Engineer: The target is an MmcQ/YjbR family DNA-binding protein: MRTKSLCRVKDPDTVVVMCPLEEKELLIAAAPEIYYETDHYKGWPAVLVRIHAISTAELALRLERAFAMQAPKTVLKAWRKQSV

The starting antibody Fv, numbered sequentially along each chain, is: VH: QVQLVQSGAEVKKPGSSVKVSCKASGGSFSLSIIGWVRQAPGQGLEWVGSVLVLMGRPNYARKFQGRVTITADKSSNIAYMELTSLRFEDTAVYYCARLRYLVIKGRPKIVQTGVDVWGQGTTVTVSS VL: QSALTQPPSASGSPGQSVTISCTGTYNDIGDYIYFSWYQQHAGKVPKLMIFEDSKRPSGVPDRFSGSKSGNTASLTVSGLQAEDEADYYCSSGSLGSSYLVFGGGTKLTVL

Modelled complex:
Amino acid sequence: MRTKSLCRVKDPDTVVVMCPLEEKELLIAAAPEIYYETDHYKGWPAVLVRIHAISTAELALRLERAFAMQAPKTVLKAWRKQSV
Amino acid sequence: QVQLVQSGAEVKKPGSSVKVSCKASGGSFSLSIIGWVRQAPGQGLEWVGSVLVLMGRPNYARKFQGRVTITADKSSNIAYMELTSLRFEDTAVYYCARLRYLVIKGRPKIVQTGVDVWGQGTTVTVSS
Amino acid sequence: QSALTQPPSASGSPGQSVTISCTGTYNDIGDYIYFSWYQQHAGKVPKLMIFEDSKRPSGVPDRFSGSKSGNTASLTVSGLQAEDEADYYCSSGSLGSSYLVFGGGTKLTVL
């Protein structure tokens, strides 16, 4: 239950990824061809991602960030030690 | 509030590479654009490039494309600049910098408006 | 063509005003260009004096002012003091505003 979705498929071309609001604004401003929001998602900590436009490496960054938002502190500490 | 602390001085031979680190503390590293500016002895400030940390996307000045790699490690709050195929004219102080920027309303766009915070500089000397 | 042009030197006596210009070519002007200015004393790290053409960071005296007209930015130092002796650099976005460009610098001498 703390494992609420890191992301979900909205349609064949779009994935919704959990994302802090300030980061969402920057992502959309920097790469509107990849990241967007609809009125439905305004104020919600998630960004819409066009999967055909995003590289695998950048998508991995987004999913890693979504995991960091959701995971308990003890899991995050252990995970960060592994990635060094 | 925000501080940028750089790695120590380096002495390198022509043809080698150098990797300078820049550790950020305070503020939000994930929302930062980290730039690199160099200054050769007795010369002015010269833009090298930047990385938008959130996306891992670099921008390089044309002069340095092909020789420079700018990266960021969000887990450690460290940005890096690596310069390869060093020449005598690459002797300089290399500053990391946190940039100011605006997000333009009504149209998604980022406009860089200057350097907010400077690192202390890292002297790189290229000598045979 | 991508460079910002500054005079290599400027000078004034204590109490006078000095204006340093920074001119881009037409090729360097984009839709959203903001100029910034930096002061650098010998052997020191540069310090931001003006951003967004005319805004001063906290702690910068109001005798430092910035302006822009067309493709030329200006830094004016009024009430010139001995500690104002330094190198001054302008900066703005390049064509398309993808990264920063610096002027060549102006050595300000207080006579």

Analyst: All structures and binding effects here are model predictions, so experiments might show something different.

Engineer: The first round makes heavy G56A and R57F in CDR-H2. G56 grazes target L61, and R57 forms salt bridges with target E33 and E58. Would this be a stronger or a weaker candidate?

Analyst: Weaker, the predictions suggest. Heavy A56 still only grazes L61, F57 finds no lasting partner, and heavy M55 loses target A30 and E58. Phenylalanine cannot pair with glutamates, which may explain the drop, though the two mutations aren't separated.

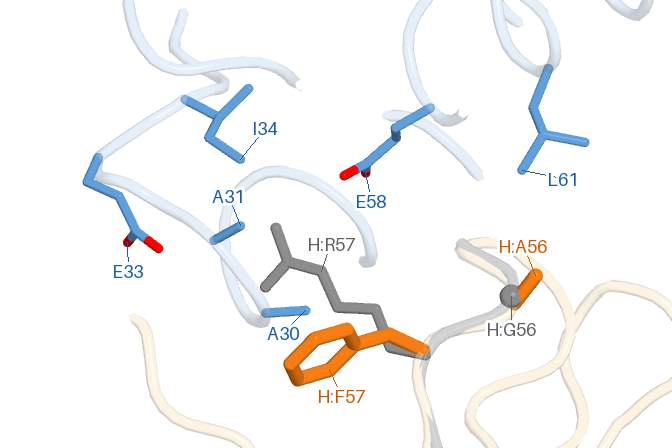
Heavy R57F and G56A near target E33, E58 and L61, with old side chains gray, new ones orange and target residues blue. Here and below, any dashes link polar atoms that lie close in one sampled model; the discussion ignores those that don't recur across predictions.

Engineer: Next are heavy L52N and Y101R. Both old residues rest against target L26. Would the variant bind weaker than the running best, or stronger?

Analyst: Weaker, most likely, going by the prediction. Heavy R101 keeps touching L26 and heavy L31 joins it, but N52 lets go. Heavy S30 also loses its hydrogen bond to target E23, and heavy R57 its bridge to E33. Polar groups probably make poor cover for a leucine.

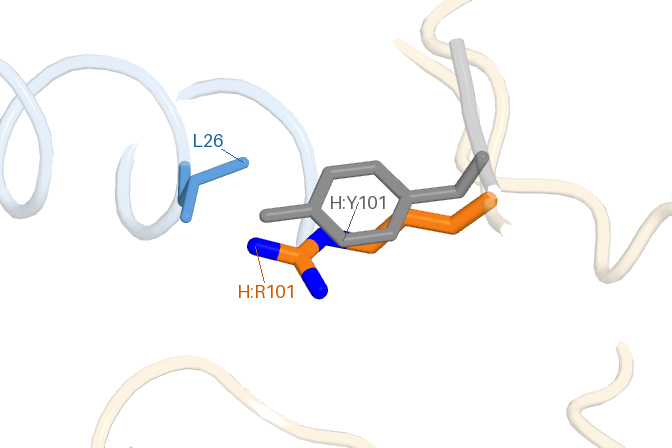
Heavy Y101R beside target L26.

Engineer: Heavy S30 hydrogen-bonds to target E23. Heavy L54 lies against target E23, L26, L27 and R62, with a backbone hydrogen bond to R62. Suppose someone swapped in S30N and L54I. Would that be an upgrade?

Analyst: Yes, a predicted upgrade, and both carry forward. Heavy N30 and I54 keep the hydrogen bonds. I54 stays on E23, L26 and L27 but no longer packs against R62, and heavy M55 leaves target A30. Branched isoleucine might fit the helix more snugly, but the contacts don't explain the gain.

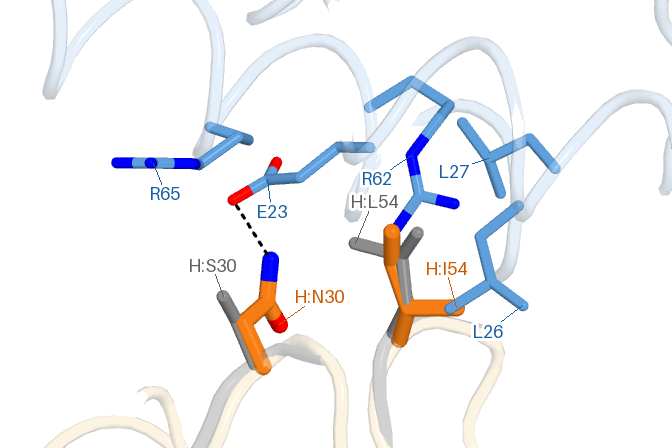
Heavy L54I and S30N with target E23, L26, L27 and R62.

Engineer: In this new running best, heavy N30 bonds to target E23 and heavy M55 sits on target L27 and A31. Should I prioritize N30A with M55W?

Analyst: No, predicted binding falls sharply. Heavy W55 keeps both contacts, adds target A30 and hydrogen-bonds to E58, but the alanine at heavy 30 only brushes E23. The lost hydrogen bond or the tryptophan's bulk may outweigh the added contacts.

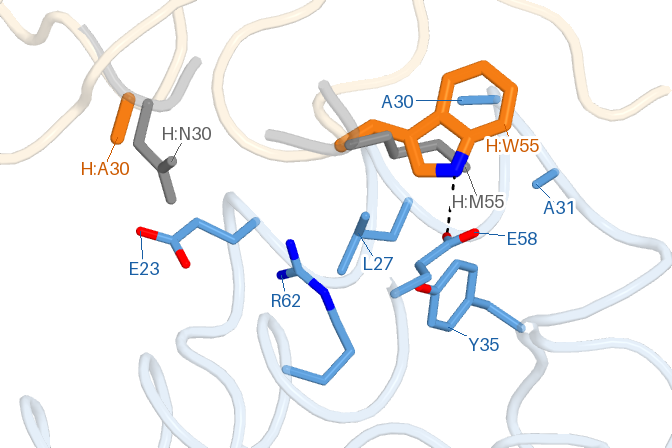
Heavy M55W and N30A with target E23, L27, A30, A31 and E58.

Engineer: Now heavy L52M and I54R. L52 touches target L26, while I54 covers target E23, L26 and L27 and bonds to R62. Is this predicted to be the better binder?

Analyst: No, predicted far worse. There is no reliable placement on the target, so new contacts are unknown. Arginine would put a charge against two leucines and near R62, a plausible cause, though methionine may contribute.

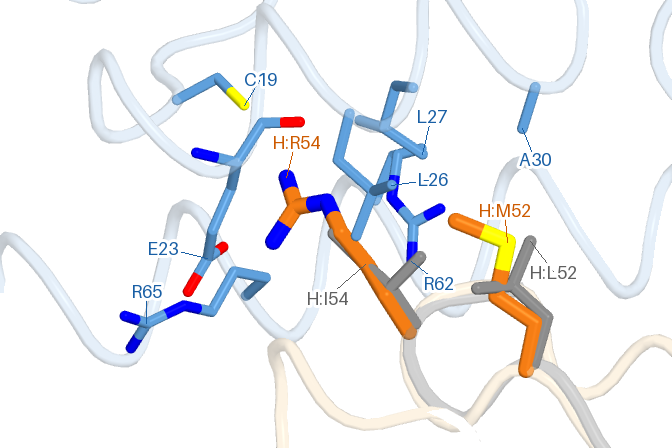
Heavy I54R and L52M laid onto the earlier design's pose, near target E23, L26, L27 and R62.

Engineer: Heavy L31 leans on target E22 and E23, and heavy Y101 on target L26. Would L31W with Y101D be a gain or a loss?

Analyst: A large predicted loss, with no trustworthy pose. Tryptophan may crowd the helix, while aspartate would replace a ring on L26 with a negative charge in an already acidic neighborhood.

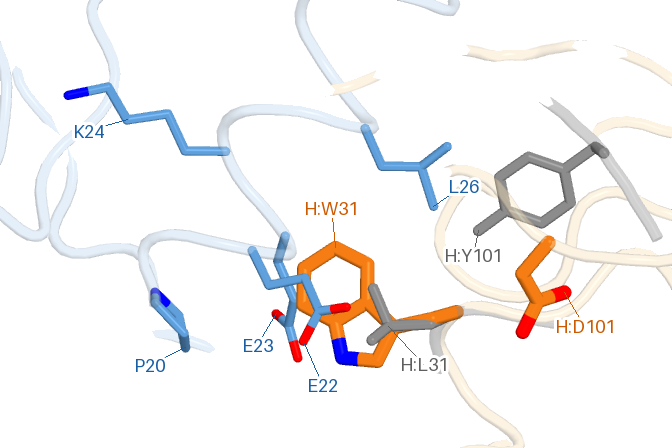
Heavy L31W and Y101D laid onto the earlier design's pose, near target E22, E23 and L26.

Engineer: What about heavy L31I and V103L? L31 contacts target E22 and E23, and V103, in CDR-H3, now just skims target A29. A stronger or a weaker candidate?

Analyst: Neither; it seems equivalent in the predictions, so the running best stays. Heavy I31 adds target L26, and L103 reaches E25, L26 and A29. These aliphatic swaps appear tolerated together, but their extra contacts bring no net benefit.

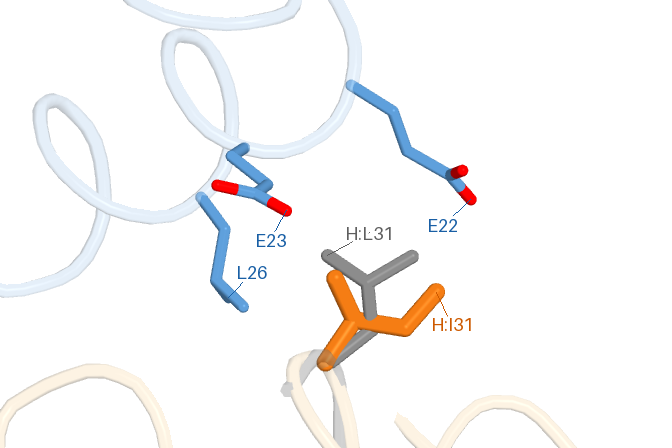
Heavy L31I with target E22, E23 and L26.

Engineer: Then come heavy L31R and I110T. L31 sits by target E22 and E23, and I110 covers target L26, A29 and A30. Weaker than the running best, or stronger?

Analyst: Much weaker, the prediction says. Heavy R31 keeps both contacts and forms a salt bridge with E22, but T110 hardly reaches L26 and A29. An exposed salt bridge is often worth little, and may not repay the lost hydrophobic packing.

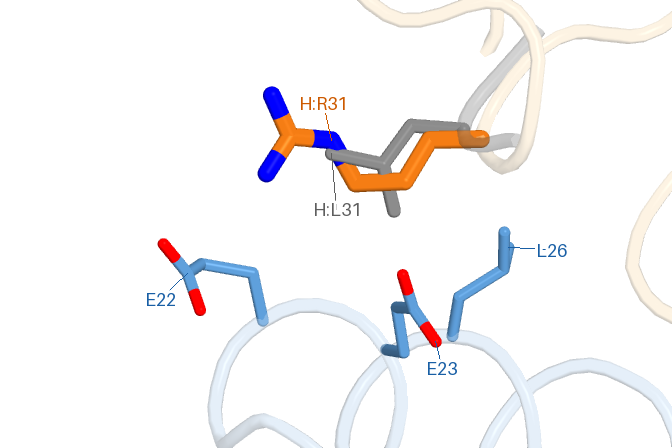
Heavy L31R with target E22, E23 and L26.

Engineer: Suppose those same heavy residues, L31 on the target glutamates and I110 on target L26, A29 and A30, get L31V and I110G. An upgrade?

Analyst: No, a predicted downgrade. Heavy V31 adds target L26, and G110 makes a backbone-to-backbone hydrogen bond with A29. Heavy Y101 now contacts A29 and A30 and bonds to the A29 backbone, perhaps partly making up for the missing isoleucine.

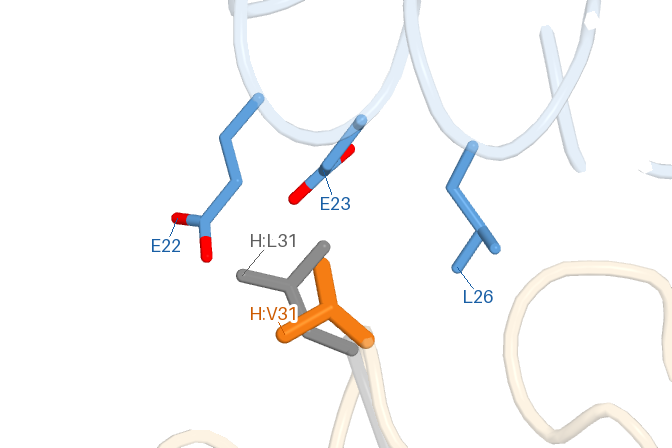
Heavy L31V with target E22, E23 and L26.

Engineer: Should I prioritize heavy L31Y with V103G? L31 meets target E22 and E23, and V103 has only its faint contact with target A29.

Analyst: No, predicted binding drops steeply, and no dependable pose emerges. Both variants with an aromatic at heavy 31 behave this way, hinting at limited room, but glycine could also loosen CDR-H3.

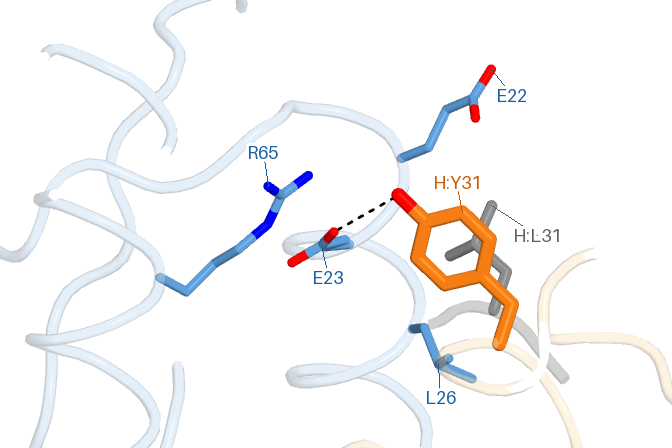
Heavy L31Y with target E22, E23, L26 and R65.

Engineer: Next are heavy M55P and light Y32D. M55 rests on target L27 and A31, while Y32 has no consistent target contact. Is this the better binder?

Analyst: No, predicted much worse. Heavy P55 touches L27 and E58, light D32 stays out of contact, and heavy I54 loses its backbone bond to target R62. Proline may distort CDR-H2, though an indirect light-chain effect remains possible.

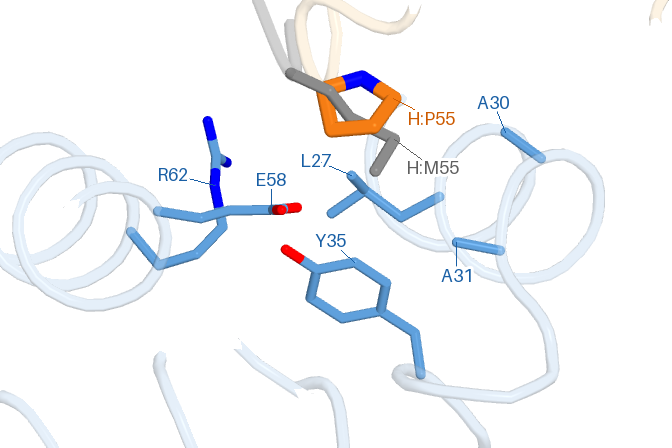
Heavy M55P with target L27, A31, E58 and R62.

Engineer: Heavy N30 hydrogen-bonds to target E23, and heavy I54 holds target E23, L26, L27 and R62. Would N30D with I54M be a gain or a loss?

Analyst: A large loss, as modelled. Heavy M54 keeps those contacts, and heavy M55 shifts from target A31 to A30. Heavy D30 gains a salt bridge with target R65 but puts its negative charge beside E23. Trading a hydrogen bond for repulsion seems the likelier cause.

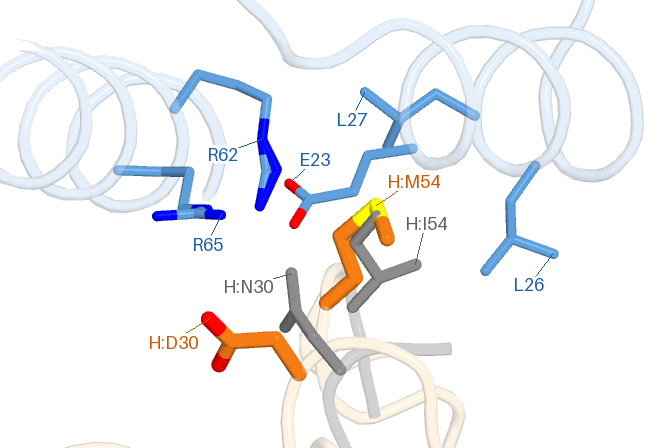
Heavy I54M and N30D with target E23, L26, L27, R62 and R65.

Engineer: Now heavy R57N and Y101W. In the running best, R57 hydrogen-bonds to the backbone of target A30, and Y101 lies on target L26. A stronger or a weaker candidate?

Analyst: Far weaker, it seems from the prediction. Heavy W101 stays on L26 and heavy N30 packs closer to target E23, but N57 has no stable contact. Asparagine probably lacks arginine's reach, and the larger ring could also cost something.

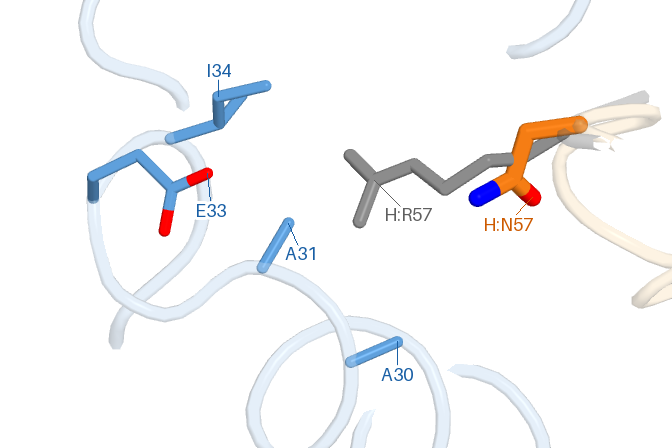
Heavy R57N near target A30, A31 and E33.

Engineer: Take heavy L31I with Y101N, where L31 contacts target E22 and E23 and Y101 contacts target L26. Weaker than the running best, or stronger?

Analyst: Most likely weaker, by the prediction. Heavy I31 again adds L26, while N101 loses it. Since L31I appeared earlier in an equivalent variant, suspicion falls on the missing tyrosine ring.

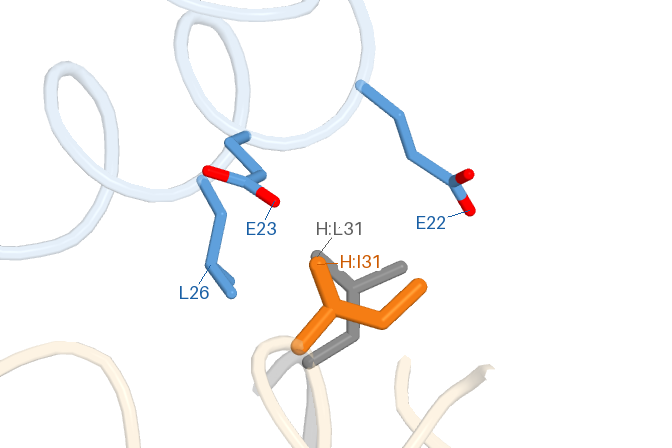
Heavy L31I with target E22, E23 and L26.

Engineer: Heavy L52 touches target L26, and heavy V103 skims target A29. Suppose someone swapped in L52V and V103H. An upgrade?

Analyst: No, a computed downgrade. Heavy H103 settles against A29, but V52 loses L26. Valine is hydrophobic yet may be too short to reach; the histidine's own effect is unresolved.

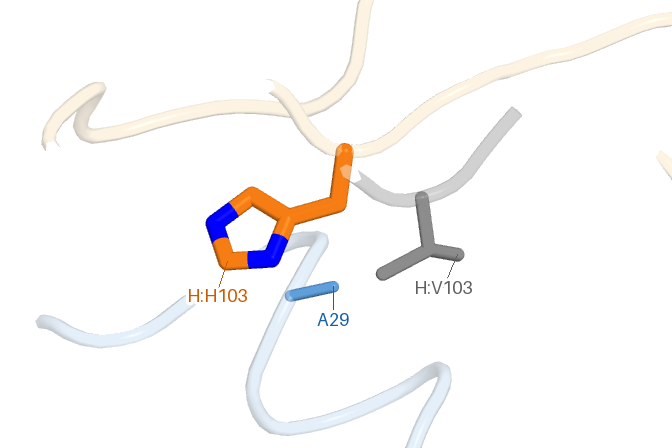
Heavy V103H beside target A29.

Engineer: Should I prioritize heavy I54L with M55P? I54 covers target E23, L26 and L27 and bonds to R62, and M55 meets target L27 and A31.

Analyst: No, expected binding falls a long way. Heavy L54 keeps the R62 bond but loses L26, and P55 retains only L27. Both proline variants fare badly, though here the R62 bond survives, so breaking it cannot be the shared explanation. Poorer loop packing may be.

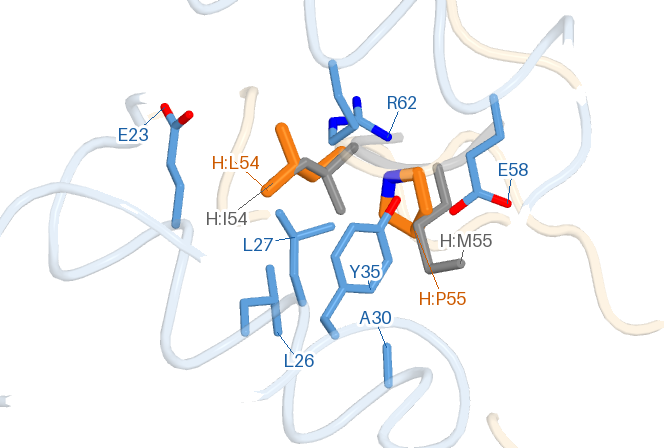
Heavy I54L and M55P with target E23, L26, L27 and R62.

Engineer: Next are heavy G56D and V103I. G56 has no regular target contact in the running best, and V103 grazes target A29. Is this the better binder?

Analyst: Yes, predicted better, and both carry forward. Heavy D56 just brushes target L61, while I103 lies across E25, L26 and A29. Fuller cover of the helix may help, but leucine made the same contacts in a variant with no gain. Isoleucine's shape or the aspartate could be the difference.

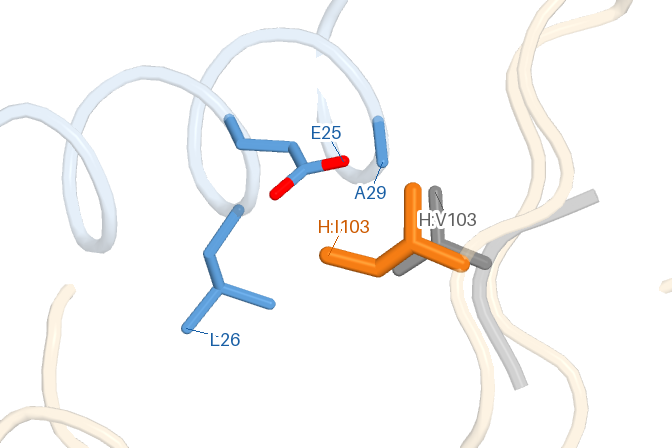
Heavy V103I with target E25, L26 and A29.

Engineer: From there, heavy M55 sits on target L27 and A31, and heavy I103 on target E25, L26 and A29. Would M55Y with I103V be a gain or a loss?

Analyst: A large predicted loss. Heavy Y55 leaves L27, touching A31, I34 and E58, and V103 keeps only E25. Heavy K105 loses its salt bridge with target E25, and heavy P108 its hold on I28 and A29, although heavy K109 picks up A29. Both loops seem to sit less well, so neither mutation takes the blame alone.

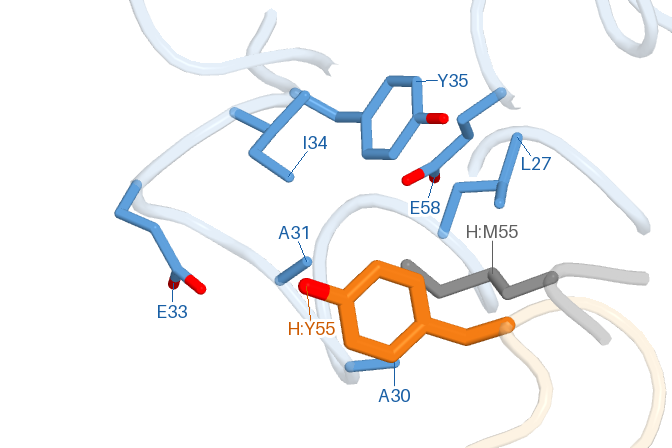
Heavy M55Y with target L27, A31, I34 and E58.

Engineer: Which design comes out best overall?

Analyst: The one with heavy S30N, L54I, G56D and V103I. It is predicted to bind far better than the start, with moderate confidence in the interface: VH: QVQLVQSGAEVKKPGSSVKVSCKASGGSFNLSIIGWVRQAPGQGLEWVGSVLVIMDRPNYARKFQGRVTITADKSSNIAYMELTSLRFEDTAVYYCARLRYLIIKGRPKIVQTGVDVWGQGTTVTVSS VL: QSALTQPPSASGSPGQSVTISCTGTYNDIGDYIYFSWYQQHAGKVPKLMIFEDSKRPSGVPDRFSGSKSGNTASLTVSGLQAEDEADYYCSSGSLGSSYLVFGGGTKLTVL

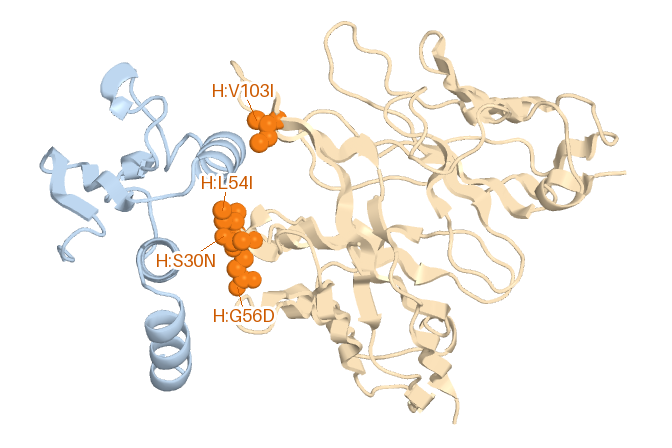
The whole final complex, with the target pale blue, the binder pale orange and side chains that differ from the start as orange spheres.

Engineer: So what does this target want from a binder?

Analyst: The predictions favor hydrophobic cover for the helix around target L26, L27, A29 and A30, supplied by heavy L52, I54, M55, Y101, I103, P108 and I110. Around it, they favor a neutral hydrogen-bond donor at heavy 30 for target E23, a medium aliphatic residue at heavy 31, and arginine's reach at heavy 57. The heavy I54 backbone bond to target R62 and the heavy K105 bridge to target E25 complete the interface.

They disfavor shorter or polar replacements over L26, a negative charge beside E23, aromatics at heavy 31 or 55, and proline at heavy 55. Added contacts and salt bridges often fail to bring a predicted gain. Since every mutation comes paired with another, these preferences remain inferences.